Scientist: The starting design is a 74-residue minibinder against a YbjN domain-containing protein from Arthrobacter.

Target: MTSAPEFRDQPSSDDIKAVLRHVFESQIPNYGDYNLVCAVPGGDDAETYYVVGYRWRPAELVFAPFDPETLAGTEAPTAVNSTNLSHTDEVNSGDYEVGTNTGRLFRFRVLSTALLPKNSDGGERRIIEQAGDLEDFSAFLDHFLTLA

Starting design: MTEEERRRREKLRREIEYRLGRFERAMKEYVEEGVLTEEEARRSFEKLKELMARKAERYLSNPDFQLEDPPPEQ

Folding the sequences together gives this model.
Amino acid sequence: MTSAPEFRDQPSSDDIKAVLRHVFESQIPNYGDYNLVCAVPGGDDAETYYVVGYRWRPAELVFAPFDPETLAGTEAPTAVNSTNLSHTDEVNSGDYEVGTNTGRLFRFRVLSTALLPKNSDGGERRIIEQAGDLEDFSAFLDHFLTLA
Amino acid sequence: MTEEERRRREKLRREIEYRLGRFERAMKEYVEEGVLTEEEARRSFEKLKELMARKAERYLSNPDFQLEDPPPEQ
């Protein structure tokens, strides 16, 4: 006989990051050092959360969608680099769109504090503190925007 | 020019200055680390300036375009 309901104490930001790193790495073999940030949905009409991997050379973004309640990956990740990047746009300040030549669109924001939606089990909303990572990511993204 | 328009222009100027400064610092570090060449960094910076000019035009022509406050300068 298993299982109490999955009721969580409030996990720390570092705990959540470790889970999300595992989600990313289990789907993307680590050939180099990807830095990771958590992206929240961009704008009012986006709903997807991503673990975003990036590296400066060769310049690349990897979008790994995940379910913000379970922290599980939901779809295969997509790598975007100079070979398949079709466009970028900053729809509002800090609210980005990246499109591929296959028609995929990634709409996202990366905030110093990412707030995950409330769990169905009623716990407090979990947060990810990433202010230290945000400076480097923001500079990288400005660089990446210049590649289109 | 209304006072609200003046505030929007000042907010835009501060955001652009912040982003260009942040980018320039990052380019310096990555050139020193050998991740980018000086030429690559220079080219990227010039393109970013062009992108920021287009953002400025979009912001000033569209009152509904939203800017975020820049973080305090350090």

How does it sit?

Colleague: Nothing here is measured in a lab: the structures are predicted, and each effect is judged from the computed interface. On the binder's first helix, R19 forms salt bridges with target E90 and D142, R22 also pairs with D142, and Y30 hydrogen bonds to target W56 and D136. The second helix lays L48 and L51 against target D142, L145 and T146, while its E40 and R58 pair with target R57 and D89. The binder's tail runs along target V91 to S93.

Scientist: With that as the reference, will E15Y/F23L/V35I let the binder engage the target more strongly?

Colleague: Yes, more strongly, by prediction. Binder E15 sits near target E90, acid beside acid, and Y15 replaces that repulsion with a hydrogen bond, giving up one to target S93. L23 keeps the phenylalanine's contact with target H143 but not D142, and I35 retains the backbone bond to target R57. Elsewhere, binder R25 replaces Y18 as the partner of target E135. Charge relief plausibly helps, but no substitution is isolated. All three enter the reference.

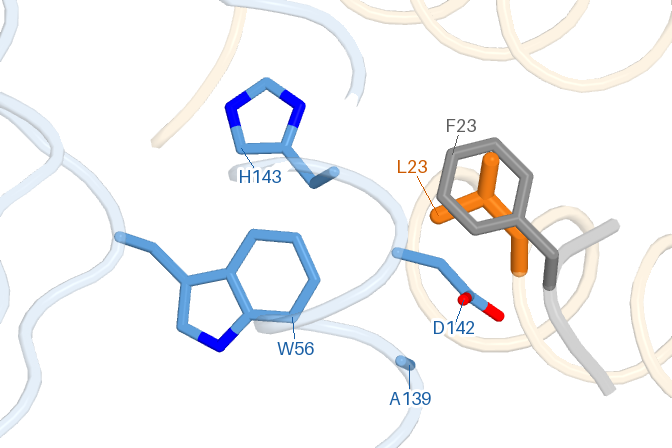
Binder F23L beside target W56, A139, D142 and H143, with the old side chain gray, the new one orange and the target's residues blue. Each close-up shows one of several predicted models, with close polar atoms joined by dashes; the discussion ignores those that don't recur across predictions.

Scientist: Is the E29K variant predicted to strengthen or weaken binding?

Colleague: Predicted to strengthen it. Binder E29 has no lasting contact, and K29 only grazes target D136. This part of the target is acidic, so reversing the charge probably improves the electrostatics even without a salt bridge. K29 is carried forward.

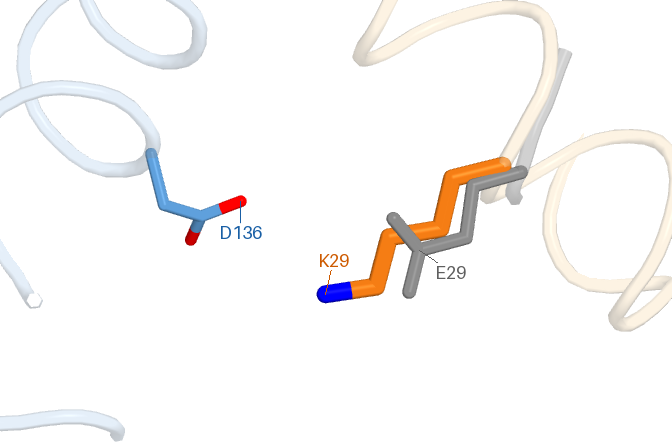
Binder E29K with target D136.

Scientist: Does R19H/Y30V weaken binding?

Colleague: Yes, predicted binding falls sharply. The shorter, mostly neutral H19 loses the salt bridges to target E90 and D142. Binder V30 still meets target W56 but has no hydroxyl for D136, and binder R22 loses its packing along the target helix. Either substitution could be responsible, and neither is kept.

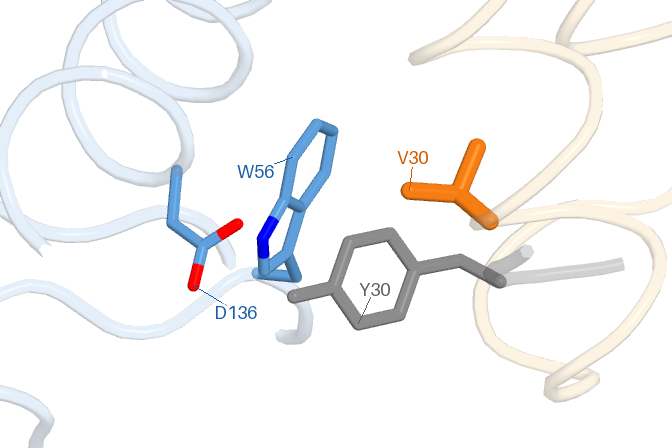
Binder Y30V with target W56 and D136.

Scientist: Will L67I let the binder engage the target more strongly?

Colleague: No, about as strongly in the model. Neither isomer holds a contact from this tail position. Nearby, binder F65 and E68 pick up contacts with target N92 and S93, to no evident benefit. The reference keeps L67.

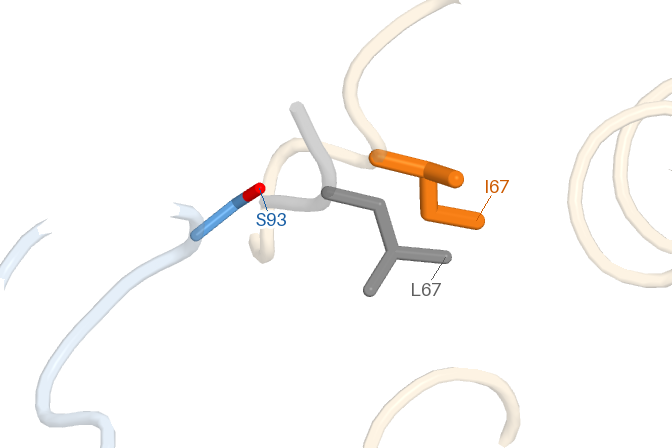
Binder L67I with target S93.

Scientist: Is Y30A/K55E predicted to strengthen or weaken binding?

Colleague: Predicted to weaken it. Alanine gives up the tyrosine's contacts with target W56 and D136, and binder L36 also comes off W56. Binder K55 only brushes target E90, whereas E55 puts a negative charge near target D89. Lost packing and added repulsion may both contribute, and the reference stands.

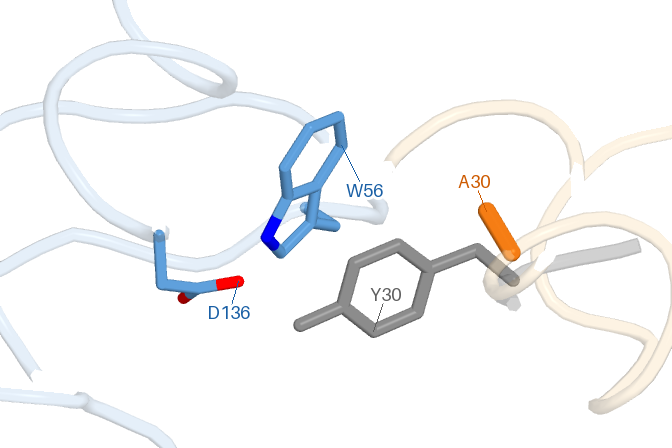
Binder Y30A with target W56 and D136.

Scientist: Does I35Y/L67V/E68I weaken binding?

Colleague: Yes, it is predicted to. Binder Y35 keeps the backbone bond to target R57, and V67, like the leucine, has no stable partner. I68 removes an acid near target E90 and rests against S93, while binder R22 and K55 gain salt bridges. These contacts look favorable, so they don't explain the loss. All three substitutions are dropped.

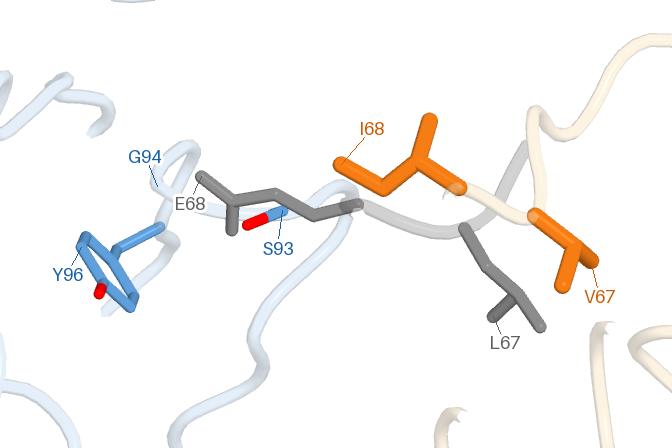
Binder E68I and L67V with target S93, G94 and Y96.

Scientist: Will I35V, restoring the starting residue, make the binder engage more strongly?

Colleague: No, it is expected to bind about as strongly. Both residues bond to target R57 through the backbone, which needs no extra methyl group. That suggests the first trial's gain comes from its other substitutions. I35 stays.

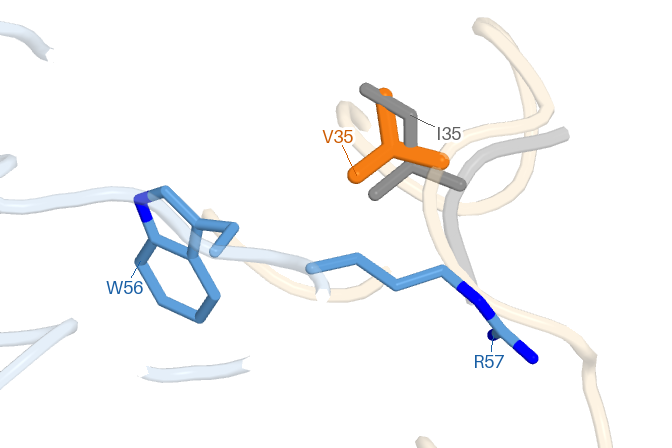
Binder I35V with target W56 and R57.

Scientist: Is Q66E predicted to strengthen or weaken binding?

Colleague: Neither; predicted binding stays about the same. In the reference, binder Q66 only skims target N92, and E66 skims N92 and S93. So loose a contact probably makes the added charge unimportant. The reference is unchanged.

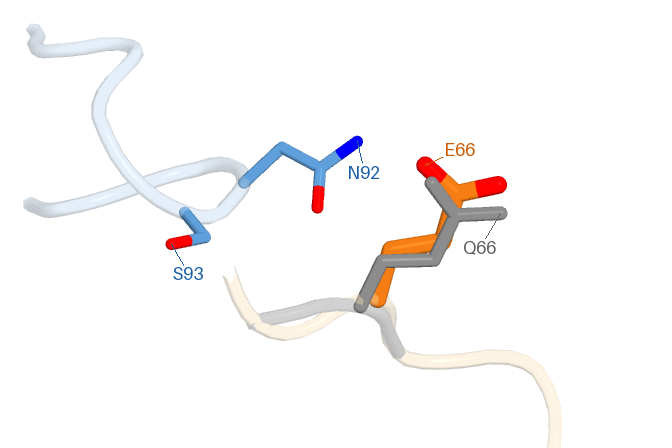
Binder Q66E with target N92 and S93.

Scientist: Does A26S/L51R/K55V weaken binding?

Colleague: Yes, by a large predicted margin. Binder S26 still lies against target W56 and R51 against target L145, but both put polar groups on hydrophobic surface, which may be costly. V55 loses the faint contact with target E90, and binder S44 loses its hydrogen bond to target T146. The trial can't separate these effects, and nothing is kept.

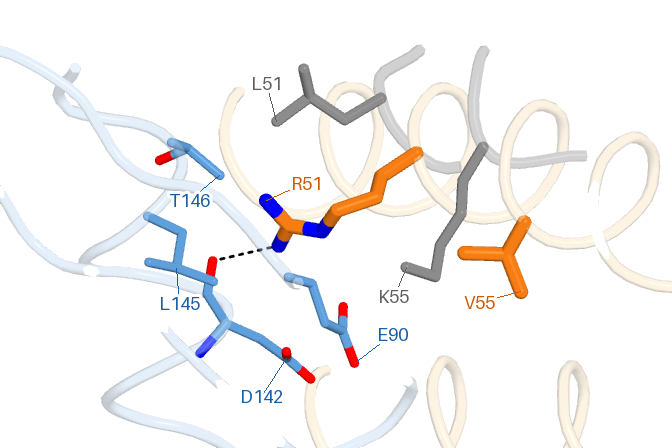
Binder L51R and K55V with target E90, D142, L145 and T146.

Scientist: Will Y30F/Q66A let the binder engage the target more strongly?

Colleague: No, far less strongly, the prediction says. Binder F30 keeps a ring against target W56 but loses both the packing and the hydrogen bond with D136. A66, like the glutamine, makes only glancing contact. Since position 66 tolerates glutamate, the missing hydroxyl is the likelier cause, though it isn't tested alone. The reference keeps Y30 and Q66.

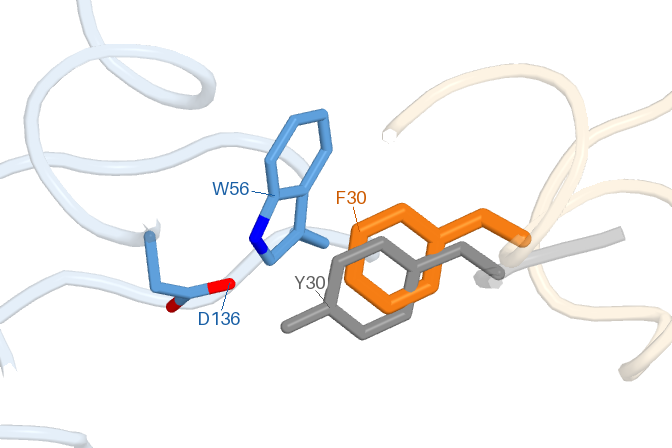
Binder Y30F with target W56 and D136.

Scientist: Is E17A/K55R/D69E predicted to strengthen or weaken binding?

Colleague: Neither; predicted binding hardly moves. Binder positions 17 and 69 have no settled contact before or after. R55 trades a light touch on target E90 for a salt bridge with D89, and the tail gains contacts with target V91 and N92. The new bridge may only repay the cost of taking its charges out of water. None is carried forward.

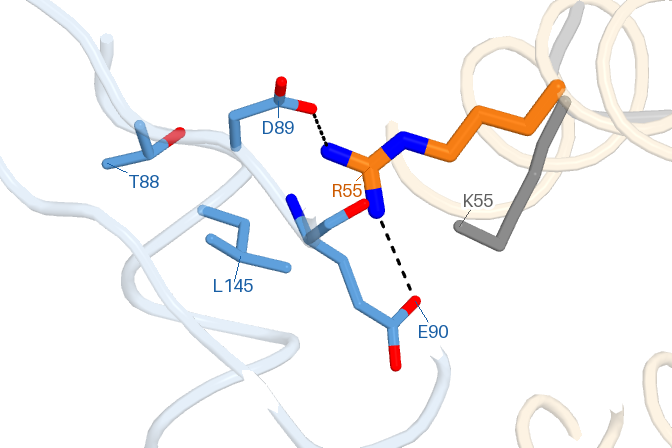
Binder K55R with target T88, D89, E90 and L145.

Scientist: Does F65Y/Q66E weaken binding?

Colleague: No, modelled binding looks unaffected. Binder F65 has no persistent contact in the reference, and Y65 merely brushes target E90 through S93. Position 66 shifts its faint contact from target N92 to S93. Neither seems to anchor the tail, and the reference stands.

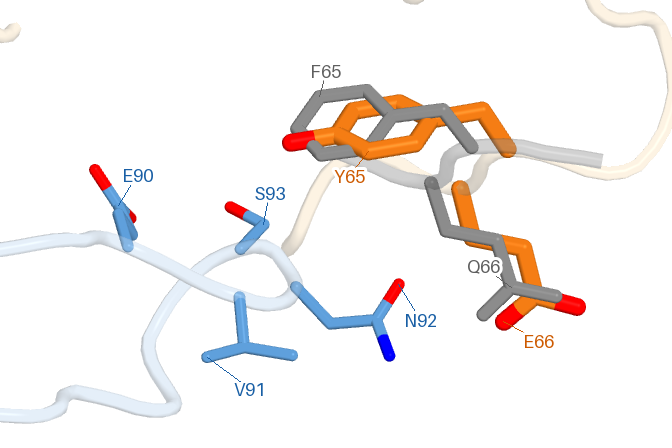
Binder F65Y and Q66E with target E90, V91, N92 and S93.

Scientist: Will R22H/Y30W/K55H let the binder engage the target more strongly?

Colleague: No, much less strongly by prediction. The variant can't be placed reliably, so its contacts are unknown. In the reference, binder R22 stretches along target E135, S138 and A139 and pairs with D142. Histidine lacks that reach and most of the charge, and tryptophan lacks the hydroxyl Y30 offers target D136. Those changes plausibly matter more than replacing the lightly engaged K55. All are discarded.

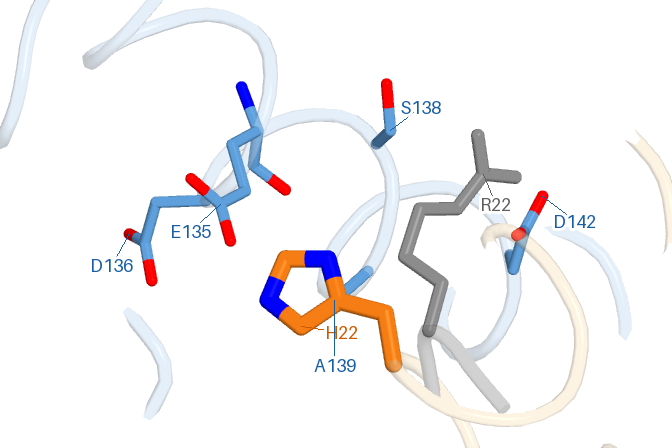
Binder R22H with target E135, D136, S138, A139 and D142.

Scientist: Is L51I/Q66L predicted to strengthen or weaken binding?

Colleague: Neither; it is predicted to stay about level. Binder I51 keeps the contact with target L145 and adds T146, L66 remains at the fringe of target N92, and binder K55 gains a salt bridge with target D89. Position 51 appears to accept another aliphatic side chain, but the reference doesn't change.

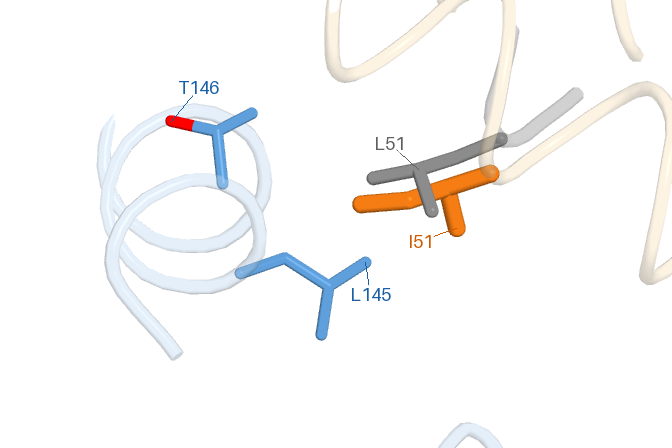
Binder L51I with target L145 and T146.

Scientist: Does R22H/L23R/L36V weaken binding?

Colleague: Yes, severely in the prediction, which leaves no trustworthy arrangement to read contacts from. In the reference, binder R22 pairs with target D142, L23 rests on target H143 and L36 on target W56. Shortening two of these and charging the third could disrupt both pairing and packing. R22H again accompanies a large loss, though never alone. The reference stays.

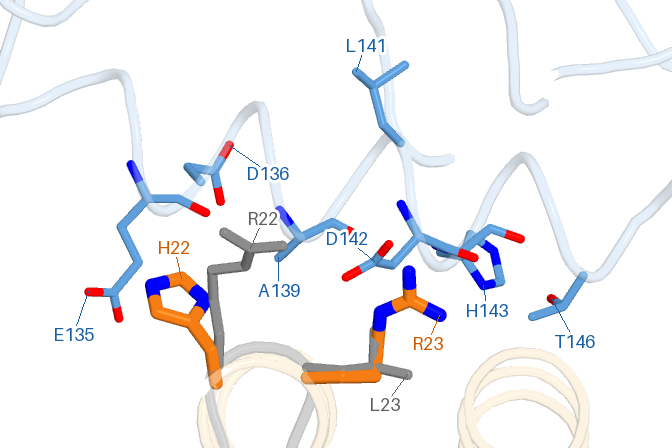
Binder R22H and L23R, laid onto the reference's pose, with target E135, D136, A139, L141, D142, H143 and T146.

Scientist: Will L48F/K55M let the binder engage the target more strongly?

Colleague: Yes, more strongly, as modelled. Binder L48 meets target D142, and the larger F48 covers T146 as well. M55 gives up the lysine's marginal contact with target E90. Elsewhere, binder Y15 gains a hydrogen bond to target S93 and L23 reaches target D142, while R22 leaves target A139. Fuller packing is a reasonable explanation, but the credit belongs to the pair, and both join the reference.

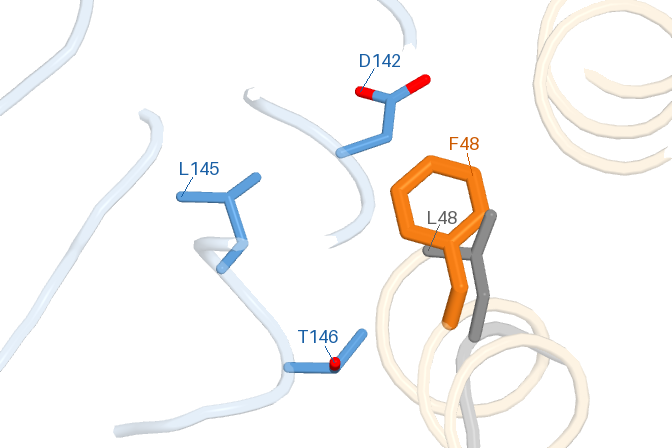
Binder L48F with target D142, L145 and T146.

Scientist: Which design comes out best overall?

Colleague: The one carrying E15Y/F23L/E29K/V35I/L48F/K55M. It is predicted to bind far better than the start, with a confidently modelled interface.

Final design: MTEEERRRREKLRRYIEYRLGRLERAMKKYVEEGILTEEEARRSFEKFKELMARMAERYLSNPDFQLEDPPPEQ

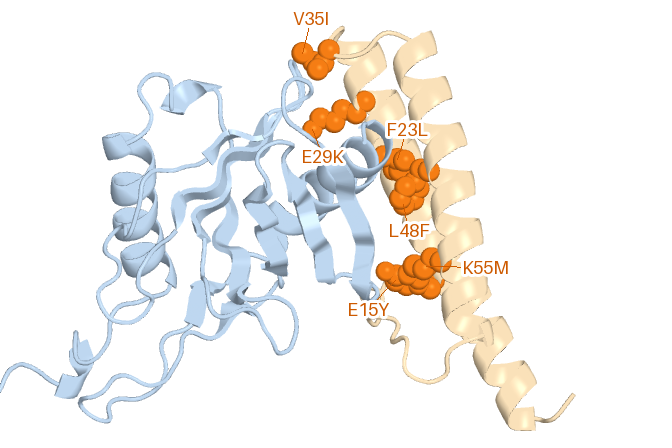
The whole final complex, with the target pale blue, the binder pale orange and side chains that differ from the start as orange spheres.

Scientist: So what does this target want from a binder?

Colleague: The predictions favor positive charge facing its acids: binder R19 and R22 at target D142, with R19 also reaching E90, and lysine rather than glutamate at binder position 29. They favor tyrosine at binder position 30, its ring on target W56 and its hydroxyl toward D136. Every variant replacing it fares worse, although each carries other substitutions. Hydrophobic binder residues L23, M27, F48 and L51 cover the target helix from D142 to T146, while binder A26 and L36 flank target W56, and Y15 suits the target loop at S93. Binder R25, E40 and R58 add salt bridges whose worth is untested.

The predictions argue against acids near target D89, E90 or D136, shortened arginines at binder 19 and 22, and charges at binder 23 or 51, mostly on evidence from combined substitutions. Binder position 35 accepts valine or isoleucine, position 55 needs no charge, and extra light contacts in the tail bring no predicted gain.